# Substitutions in a nanobody against a RelE/ParE family toxin

Target, a type II toxin-antitoxin system RelE/ParE family toxin from Campylobacterales: MFDVQTLNEQVDNQIKELPVSLRAKFLSNMELLAEFGNKLGEPYVSAFGDGLFELRAKGKEGIARGFFTFQKDKIVIIFHCFIKKSQKTPRNELQKARKILSQIKGGK

Starting nanobody, with both chains numbered sequentially: QVQLVESGGGLVQPGRSLRLSCAASGYISRFFDLAWYRQAPGKQRELVASIDLNDDTKYADSVKGRFTISRDNGKNTVYLQMNSLKPEDTAVYYCNVESSPYWGQGTQVTVSS

Computed backbone of the complex, before any changes:
Amino acid sequence: MFDVQTLNEQVDNQIKELPVSLRAKFLSNMELLAEFGNKLGEPYVSAFGDGLFELRAKGKEGIARGFFTFQKDKIVIIFHCFIKKSQKTPRNELQKARKILSQIKGGK
Amino acid sequence: QVQLVESGGGLVQPGRSLRLSCAASGYISRFFDLAWYRQAPGKQRELVASIDLNDDTKYADSVKGRFTISRDNGKNTVYLQMNSLKPEDTAVYYCNVESSPYWGQGTQVTVSS
């Protein structure tokens, strides 16, 4: 099984800010990610290349999205979480995620 | 799945103590406000105690000083320590997450001489 973690308290707070029903679904999808790891695909996960992935949960309030990457020893790090109504990932959120991922890789 | 299971109820004499447990699945205890409610026969369900994401607690006036809510995120469990029990504490006790419409079976507490 994979160990799904958040990067820090800021990301925990991002998840806590999700509406309750959507937060529950996002957490349920984190459990699927822990069980299936890199085998979990659409509609739960999208791949963006260079080790960047997005976990999604869809609900009434919009789509909860969590950018994540895989680490050694079956670790998954969720490092950015937000909610949007659009089905497409906003360009500014993707740029933000790639910057954070670069920092994670560089700070190793 | 999100699941909450209450346990620890029973029949006790007035003045005694019970500890209720609420076992949560997955990430529930870490990412949700949690609360204990109770419902006596013929009465509306009432909030007994709550614990928020910062471990700040609130209590109904009728239980202040006697009941303590706590959380162990390592065990994904929320507790209600009930001391100095009175007959008026007799009820089915439920734990719930932050205004969820779904209620479990609860655990019966009966305080009787």

All structures and binding effects described here, however plausible, are computed rather than measured.

## Trial 1: F31L, L53V, N54H and S100H

These substitutions span the nanobody's three binding loops: Phe31 in CDR1, Leu53 and Asn54 in CDR2, and Ser100 in CDR3. The starting design has no reliable pose, so their original contacts are unknown. Together they are predicted to stabilize the complex, and the variant becomes the parent sequence, on which further trials build.

Leu31 rests against the target's helical residues Asp12, Ile15, Lys16 and Leu27, and Val53 against its Lys16 and Arg23. The two histidines only graze the target. The nonpolar packing may anchor the pose, but no substitution can be credited individually.

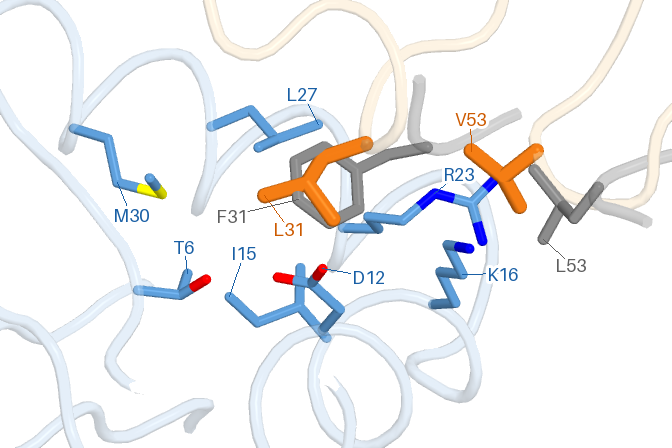
F31L and L53V, with old side chains in gray, new ones in orange, and target residues including Asp12, Ile15, Lys16, Arg23 and Leu27 in blue. The close-ups each come from a single predicted structure, whose polar contacts are dashed; a bond that most other predictions lack is treated as absent in the text.

## Trial 2: Y27F

This substitution removes the hydroxyl from CDR1's Tyr27, which has no consistent target contact. It is predicted to be harmless but no help, so the parent sequence stays. Phe27 finds no steady partner either, suggesting that the hydroxyl contributes little.

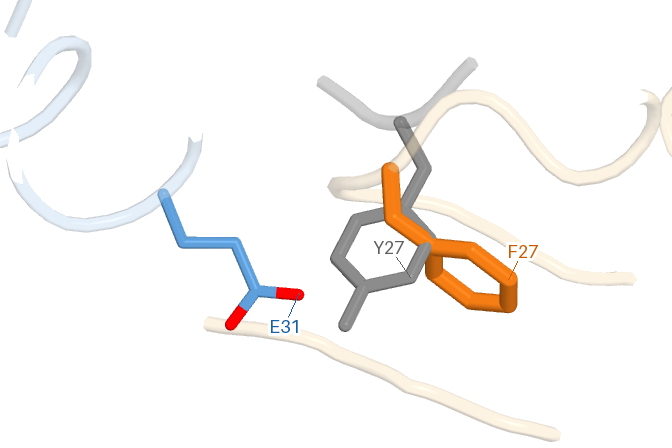
Y27F, shown with target Glu31.

## Trial 3: Y27S

The same unengaged tyrosine now shrinks to serine. The prediction is a more stable complex, and Ser27 enters the parent sequence.

Ser27 hydrogen-bonds to target Asp3. The nanobody's Ile28 moves from target Gln5 to Met30, while its Phe32 and Val2 backbone engage target Glu31. Packing by Arg30 on target Asp12 and by Val53 on target Arg23 is lost. Removing the ring may let CDR1 settle more favorably.

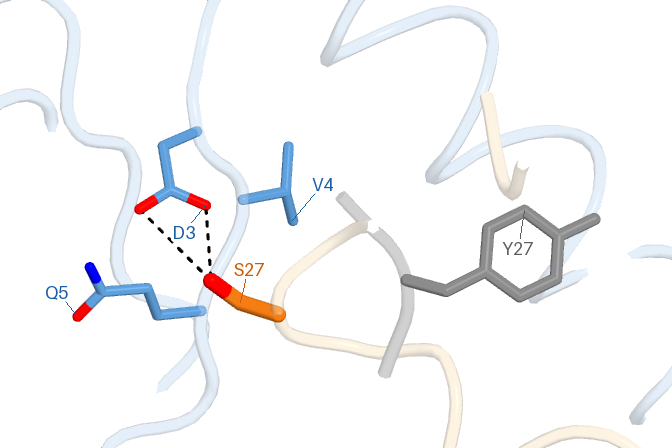
Y27S beside target Asp3, Val4 and Gln5, with the old binder laid onto the new pose.

## Trial 4: I28N, F32I and V53I

In the parent sequence, Ile28 leans on target Met30, Phe32 on target Leu27 and Glu31, and Val53 on target Lys16. Replacing all three is predicted to be very harmful, and they stay unchanged. No dependable pose remains. A polar residue facing methionine, a missing ring or extra bulk in CDR2 could each be responsible.

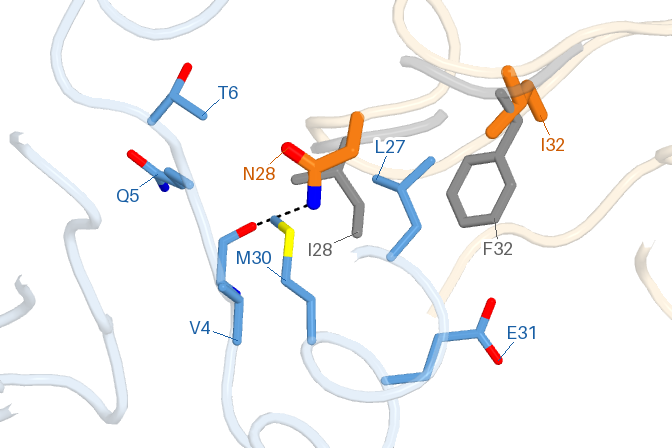
I28N and F32I, with target residues including Leu27, Met30 and Glu31.

## Trial 5: S27Y, F32Y, H54Y and H100F

Ser27 and His100 hydrogen-bond to the target's Asp3 and Glu31, respectively. Phe32 contacts its Leu27 and Glu31, and His54 its Lys16. This set is predicted to destabilize the complex and is dropped.

Tyr32 keeps the packing against target Leu27 and hydrogen-bonds to Glu31, but the other new rings merely brush the surface. Their lost contacts may outweigh that bond and the packing gained by Val2 and Val53.

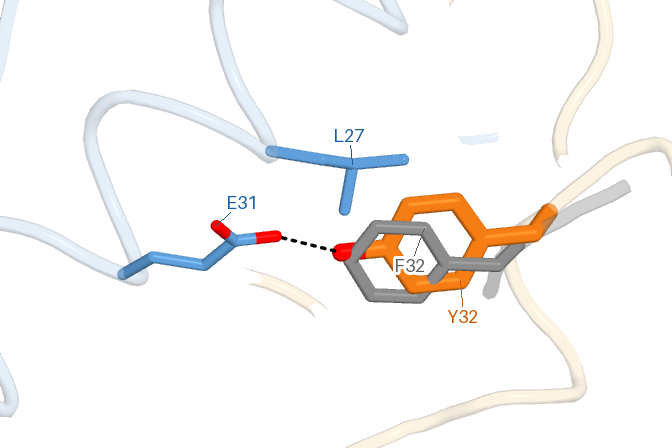
F32Y beside target Leu27 and Glu31.

## Trial 6: I28S, R30S, H54Y and H100L

CDR1's Arg30 hydrogen-bonds to target Thr6 and forms a salt bridge with target Asp12. Ile28, His54 and His100 meet the target's Met30, Lys16 and Glu31, respectively. The model predicts severe destabilization, so the parent sequence stands.

The variant cannot be placed reliably. Serine cannot form Arg30's salt bridge, nor leucine His100's hydrogen bond, though the cost of each is unknown.

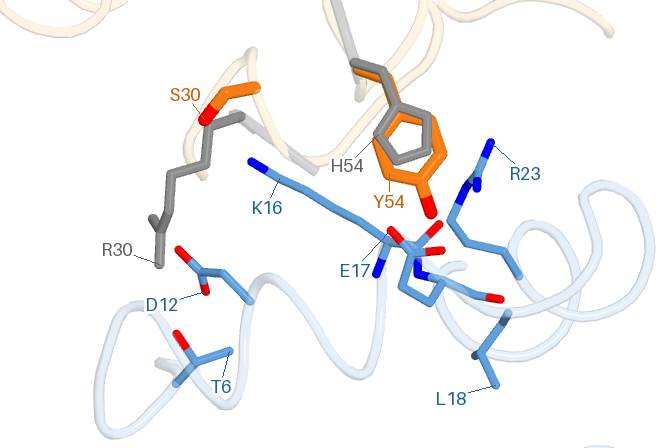
H54Y and R30S near target Thr6, Asp12 and Lys16, with the variant laid onto the earlier pose.

## Trial 7: L31I

Nanobody Leu31, nestled among target Asp12, Ile15, Lys16 and Leu27, becomes its isomer. The substitution is predicted to be very harmful, and leucine stays. The pose becomes uncertain. Isoleucine is similarly hydrophobic but branches nearer the backbone, so this site probably selects for shape.

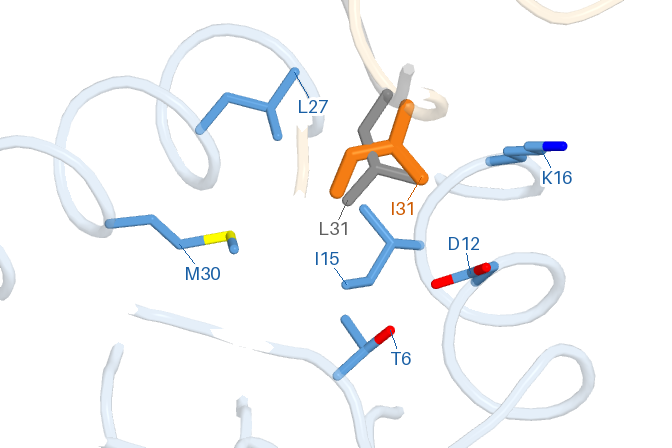
L31I among target residues including Asp12, Ile15, Lys16 and Leu27.

## Trial 8: R30K, D33Y and V53I

Arg30 bonds to target Thr6 and Asp12, CDR1's Asp33 forms a salt bridge with target Arg23, and Val53 touches target Lys16. A large loss of stability is predicted, and none of the substitutions is kept.

No convincing pose emerges. Lysine retains the charge but lacks arginine's broad hydrogen-bonding group, tyrosine removes a negative charge, and isoleucine adds bulk. Any of these might matter.

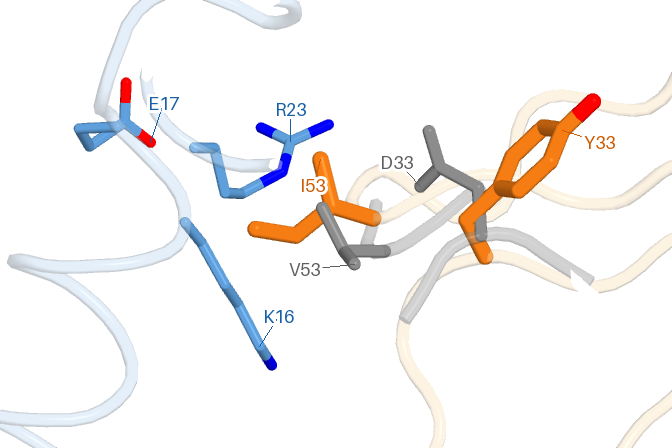
D33Y and V53I near target Lys16, Glu17 and Arg23, with the variant laid onto the earlier pose.

## Trial 9: S27Y, H54Y and K58N

Ser27 bonds to target Asp3 and His54 lies against target Lys16, while CDR2's Lys58 has no steady partner. The combination is predicted to destabilize the complex greatly and is set aside. The pose is unresolved. Restoring Tyr27 probably undoes the gain of trial 3, but the other substitutions may contribute.

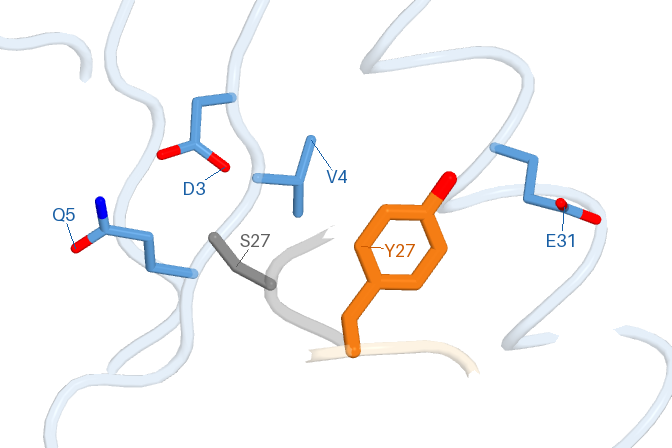
S27Y near target Asp3, Val4, Gln5 and Glu31, with the variant laid onto the earlier pose.

## Trial 10: R30N

Here Arg30 alone changes, the partner of target Thr6 and Asp12. Asparagine is predicted to be harmful, so arginine remains.

Asn30 hydrogen-bonds to target Asp12 but offers no salt bridge or bond to Thr6. The nanobody's Val2 and Phe32 also lose target Glu31. A short, neutral side chain apparently cannot replace arginine's reach and charge.

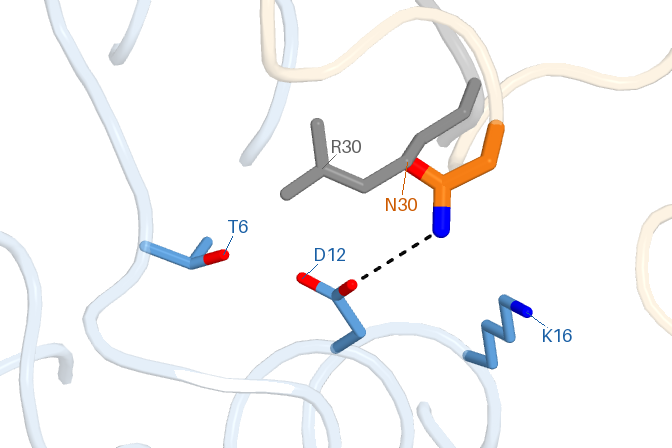
R30N with target Thr6, Asp12 and Lys16.

## Trial 11: D33I

Asp33, paired with target Arg23, gives way to a hydrophobic residue. This is predicted to destabilize the complex sharply, and the parent sequence is unchanged. No trustworthy pose survives, plausibly because the target's arginine loses its countercharge.

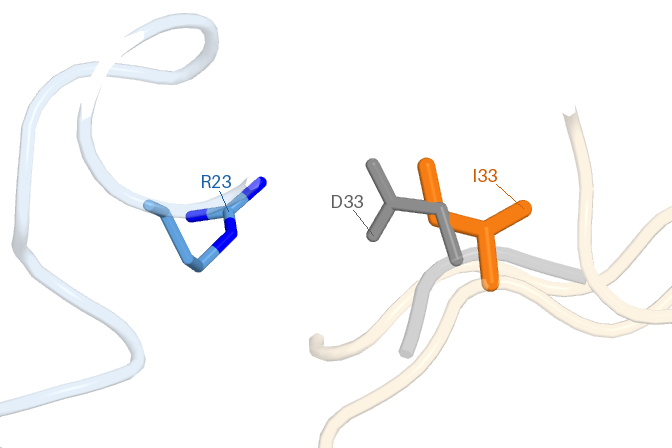
D33I beside target Arg23.

## Trial 12: S27I, I28M and F32Y

Within CDR1, Ser27 bonds to target Asp3, Ile28 contacts target Met30, and Phe32 covers target Leu27 and Glu31. The three substitutions are predicted to be very helpful, and all join the parent sequence.

Ile27 packs against target Glu31, and Met28 against the target's strand at Gln5 and Thr6. Tyr32 keeps target Leu27 and hydrogen-bonds to Glu31. Arg30 and Val53 regain their earlier packing, while Val2 loses its bond and Leu31 loses target Ile15. The loop may fit better as a whole. Tyr32 made the same bond in trial 5, so that bond alone does not ensure a predicted gain.

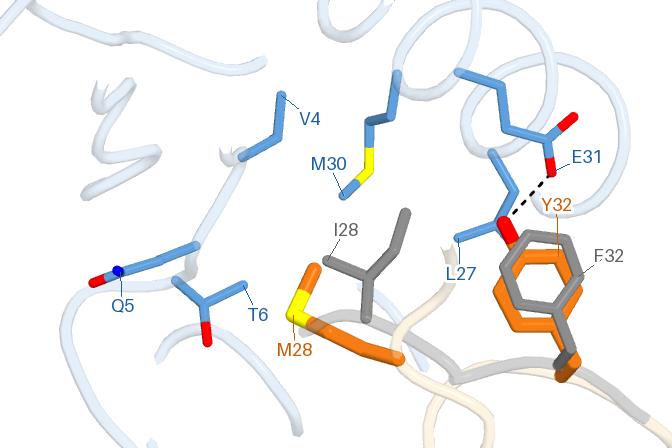
I28M and F32Y, with target residues including Gln5, Thr6, Leu27 and Glu31.

## Trial 13: R30Y

Arg30 now packs against target Asp12 as well as bonding to it and to Thr6. With tyrosine, the complex is predicted to be destabilized, and arginine is retained.

Tyr30 packs against and hydrogen-bonds to target Asp12, but the salt bridge and Thr6 bond disappear. Met28 also loses target Thr6, although Leu31 recovers target Ile15. Bulk seems a poor replacement for positive charge.

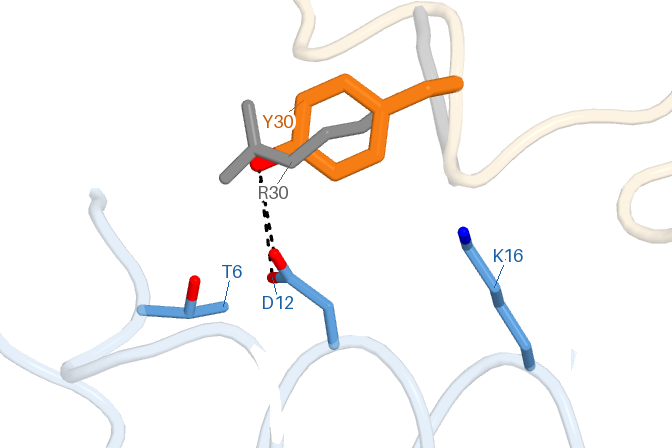
R30Y with target Thr6, Asp12 and Lys16.

## Trial 14: S99Y

CDR3's Ser99 only skims target Ala24. Tyrosine here is predicted to be helpful and becomes part of the parent sequence.

The ring reaches target Val20. Covering this hydrophobic side chain probably outweighs the contacts that the nanobody's Ile27 and His100 lose with target Glu31.

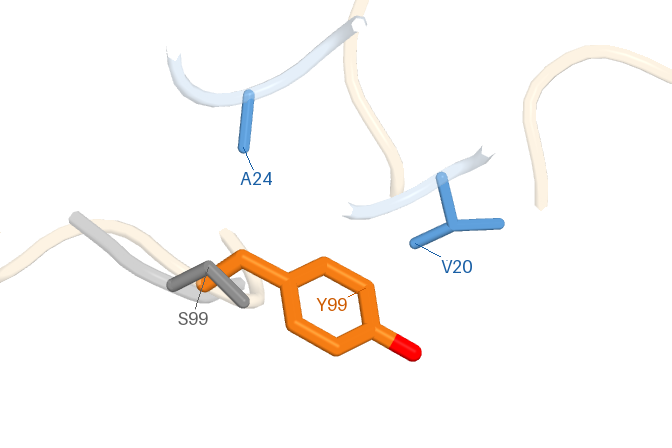
S99Y near target Val20 and Ala24.

## Trial 15: R30E

This substitution reverses the charge of Arg30, still engaged with target Thr6 and Asp12. The predicted effect is severely harmful, and the variant is discarded. It has no credible pose, probably because glutamate repels the aspartate that arginine attracts.

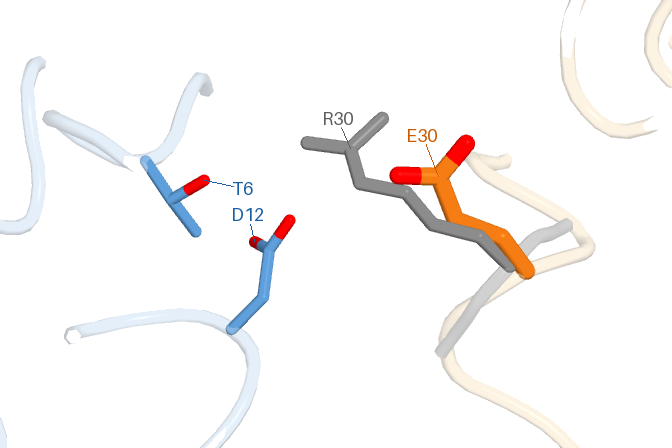
R30E near target Thr6 and Asp12, with the variant laid onto the earlier pose.

## Trial 16: Y32P, V53I and Y99T

Tyr32 engages target Leu27 and Glu31, Val53 meets target Lys16 and Arg23, and Tyr99 covers target Val20. These substitutions are predicted to destabilize the complex heavily, so the parent sequence is kept.

The model cannot settle on a pose. Two contacting rings are gone, and proline may distort CDR1. V53I appears only in combinations, all strongly unfavorable, so its own effect is unknown.

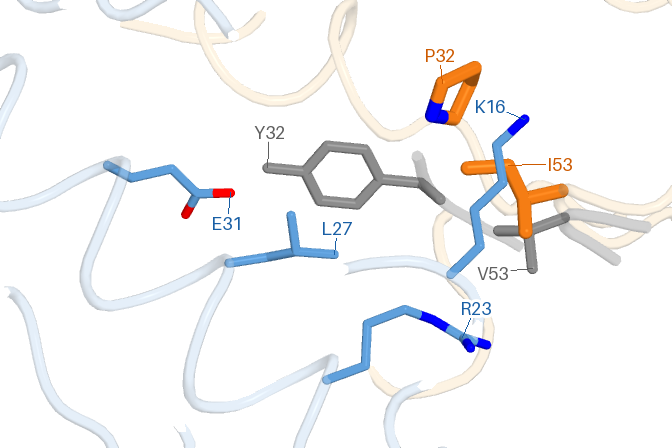
V53I and Y32P near target Lys16, Arg23, Leu27 and Glu31, with the variant laid onto the earlier pose.

## The resulting design

The best design, from trial 14, carries Y27I, I28M, F31L, F32Y, L53V, N54H, S99Y and S100H. It has a confidently modelled interface and is predicted to form a far more stable complex than the starting nanobody.

Final sequence: QVQLVESGGGLVQPGRSLRLSCAASGIMSRLYDLAWYRQAPGKQRELVASIDVHDDTKYADSVKGRFTISRDNGKNTVYLQMNSLKPEDTAVYYCNVEYHPYWGQGTQVTVSS

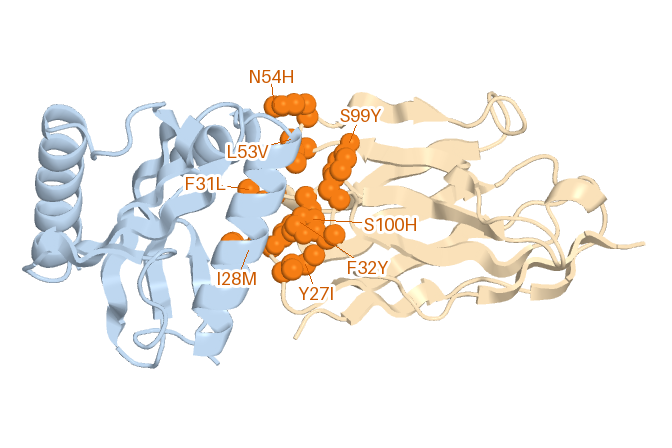
The final complex, with the target in pale blue, the binder in pale orange and side chains that differ from the start as orange spheres.

## What this target wants from a binder

The predictions favor a CDR1 that matches both charge and shape on a mostly helical surface. Single substitutions support a positive Arg30 facing target Asp12 and Thr6, a negative Asp33 facing target Arg23, and Leu31 fitted among target Asp12, Lys16 and Leu27. They also support CDR3's Tyr99 over target Val20.

Other preferences rest on combined substitutions. Ile27 accompanies a flexible Met28 against target Gln5, and Tyr32 offers a ring to target Leu27 and a hydroxyl to Glu31. Compact Val53 meets target Lys16 and Arg23, with His54 also on Lys16. In the final model, His100 packs against target Ala24 and bonds to Ser28, while the unchanged Tyr102 packs against and bonds to target Glu31.

The predictions argue against a neutral or negative residue at nanobody position 30, isoleucine at 31 or 33, and an aromatic ring at 27. Isoleucine at 53 and tyrosine at 54 merit caution, though neither is tested alone.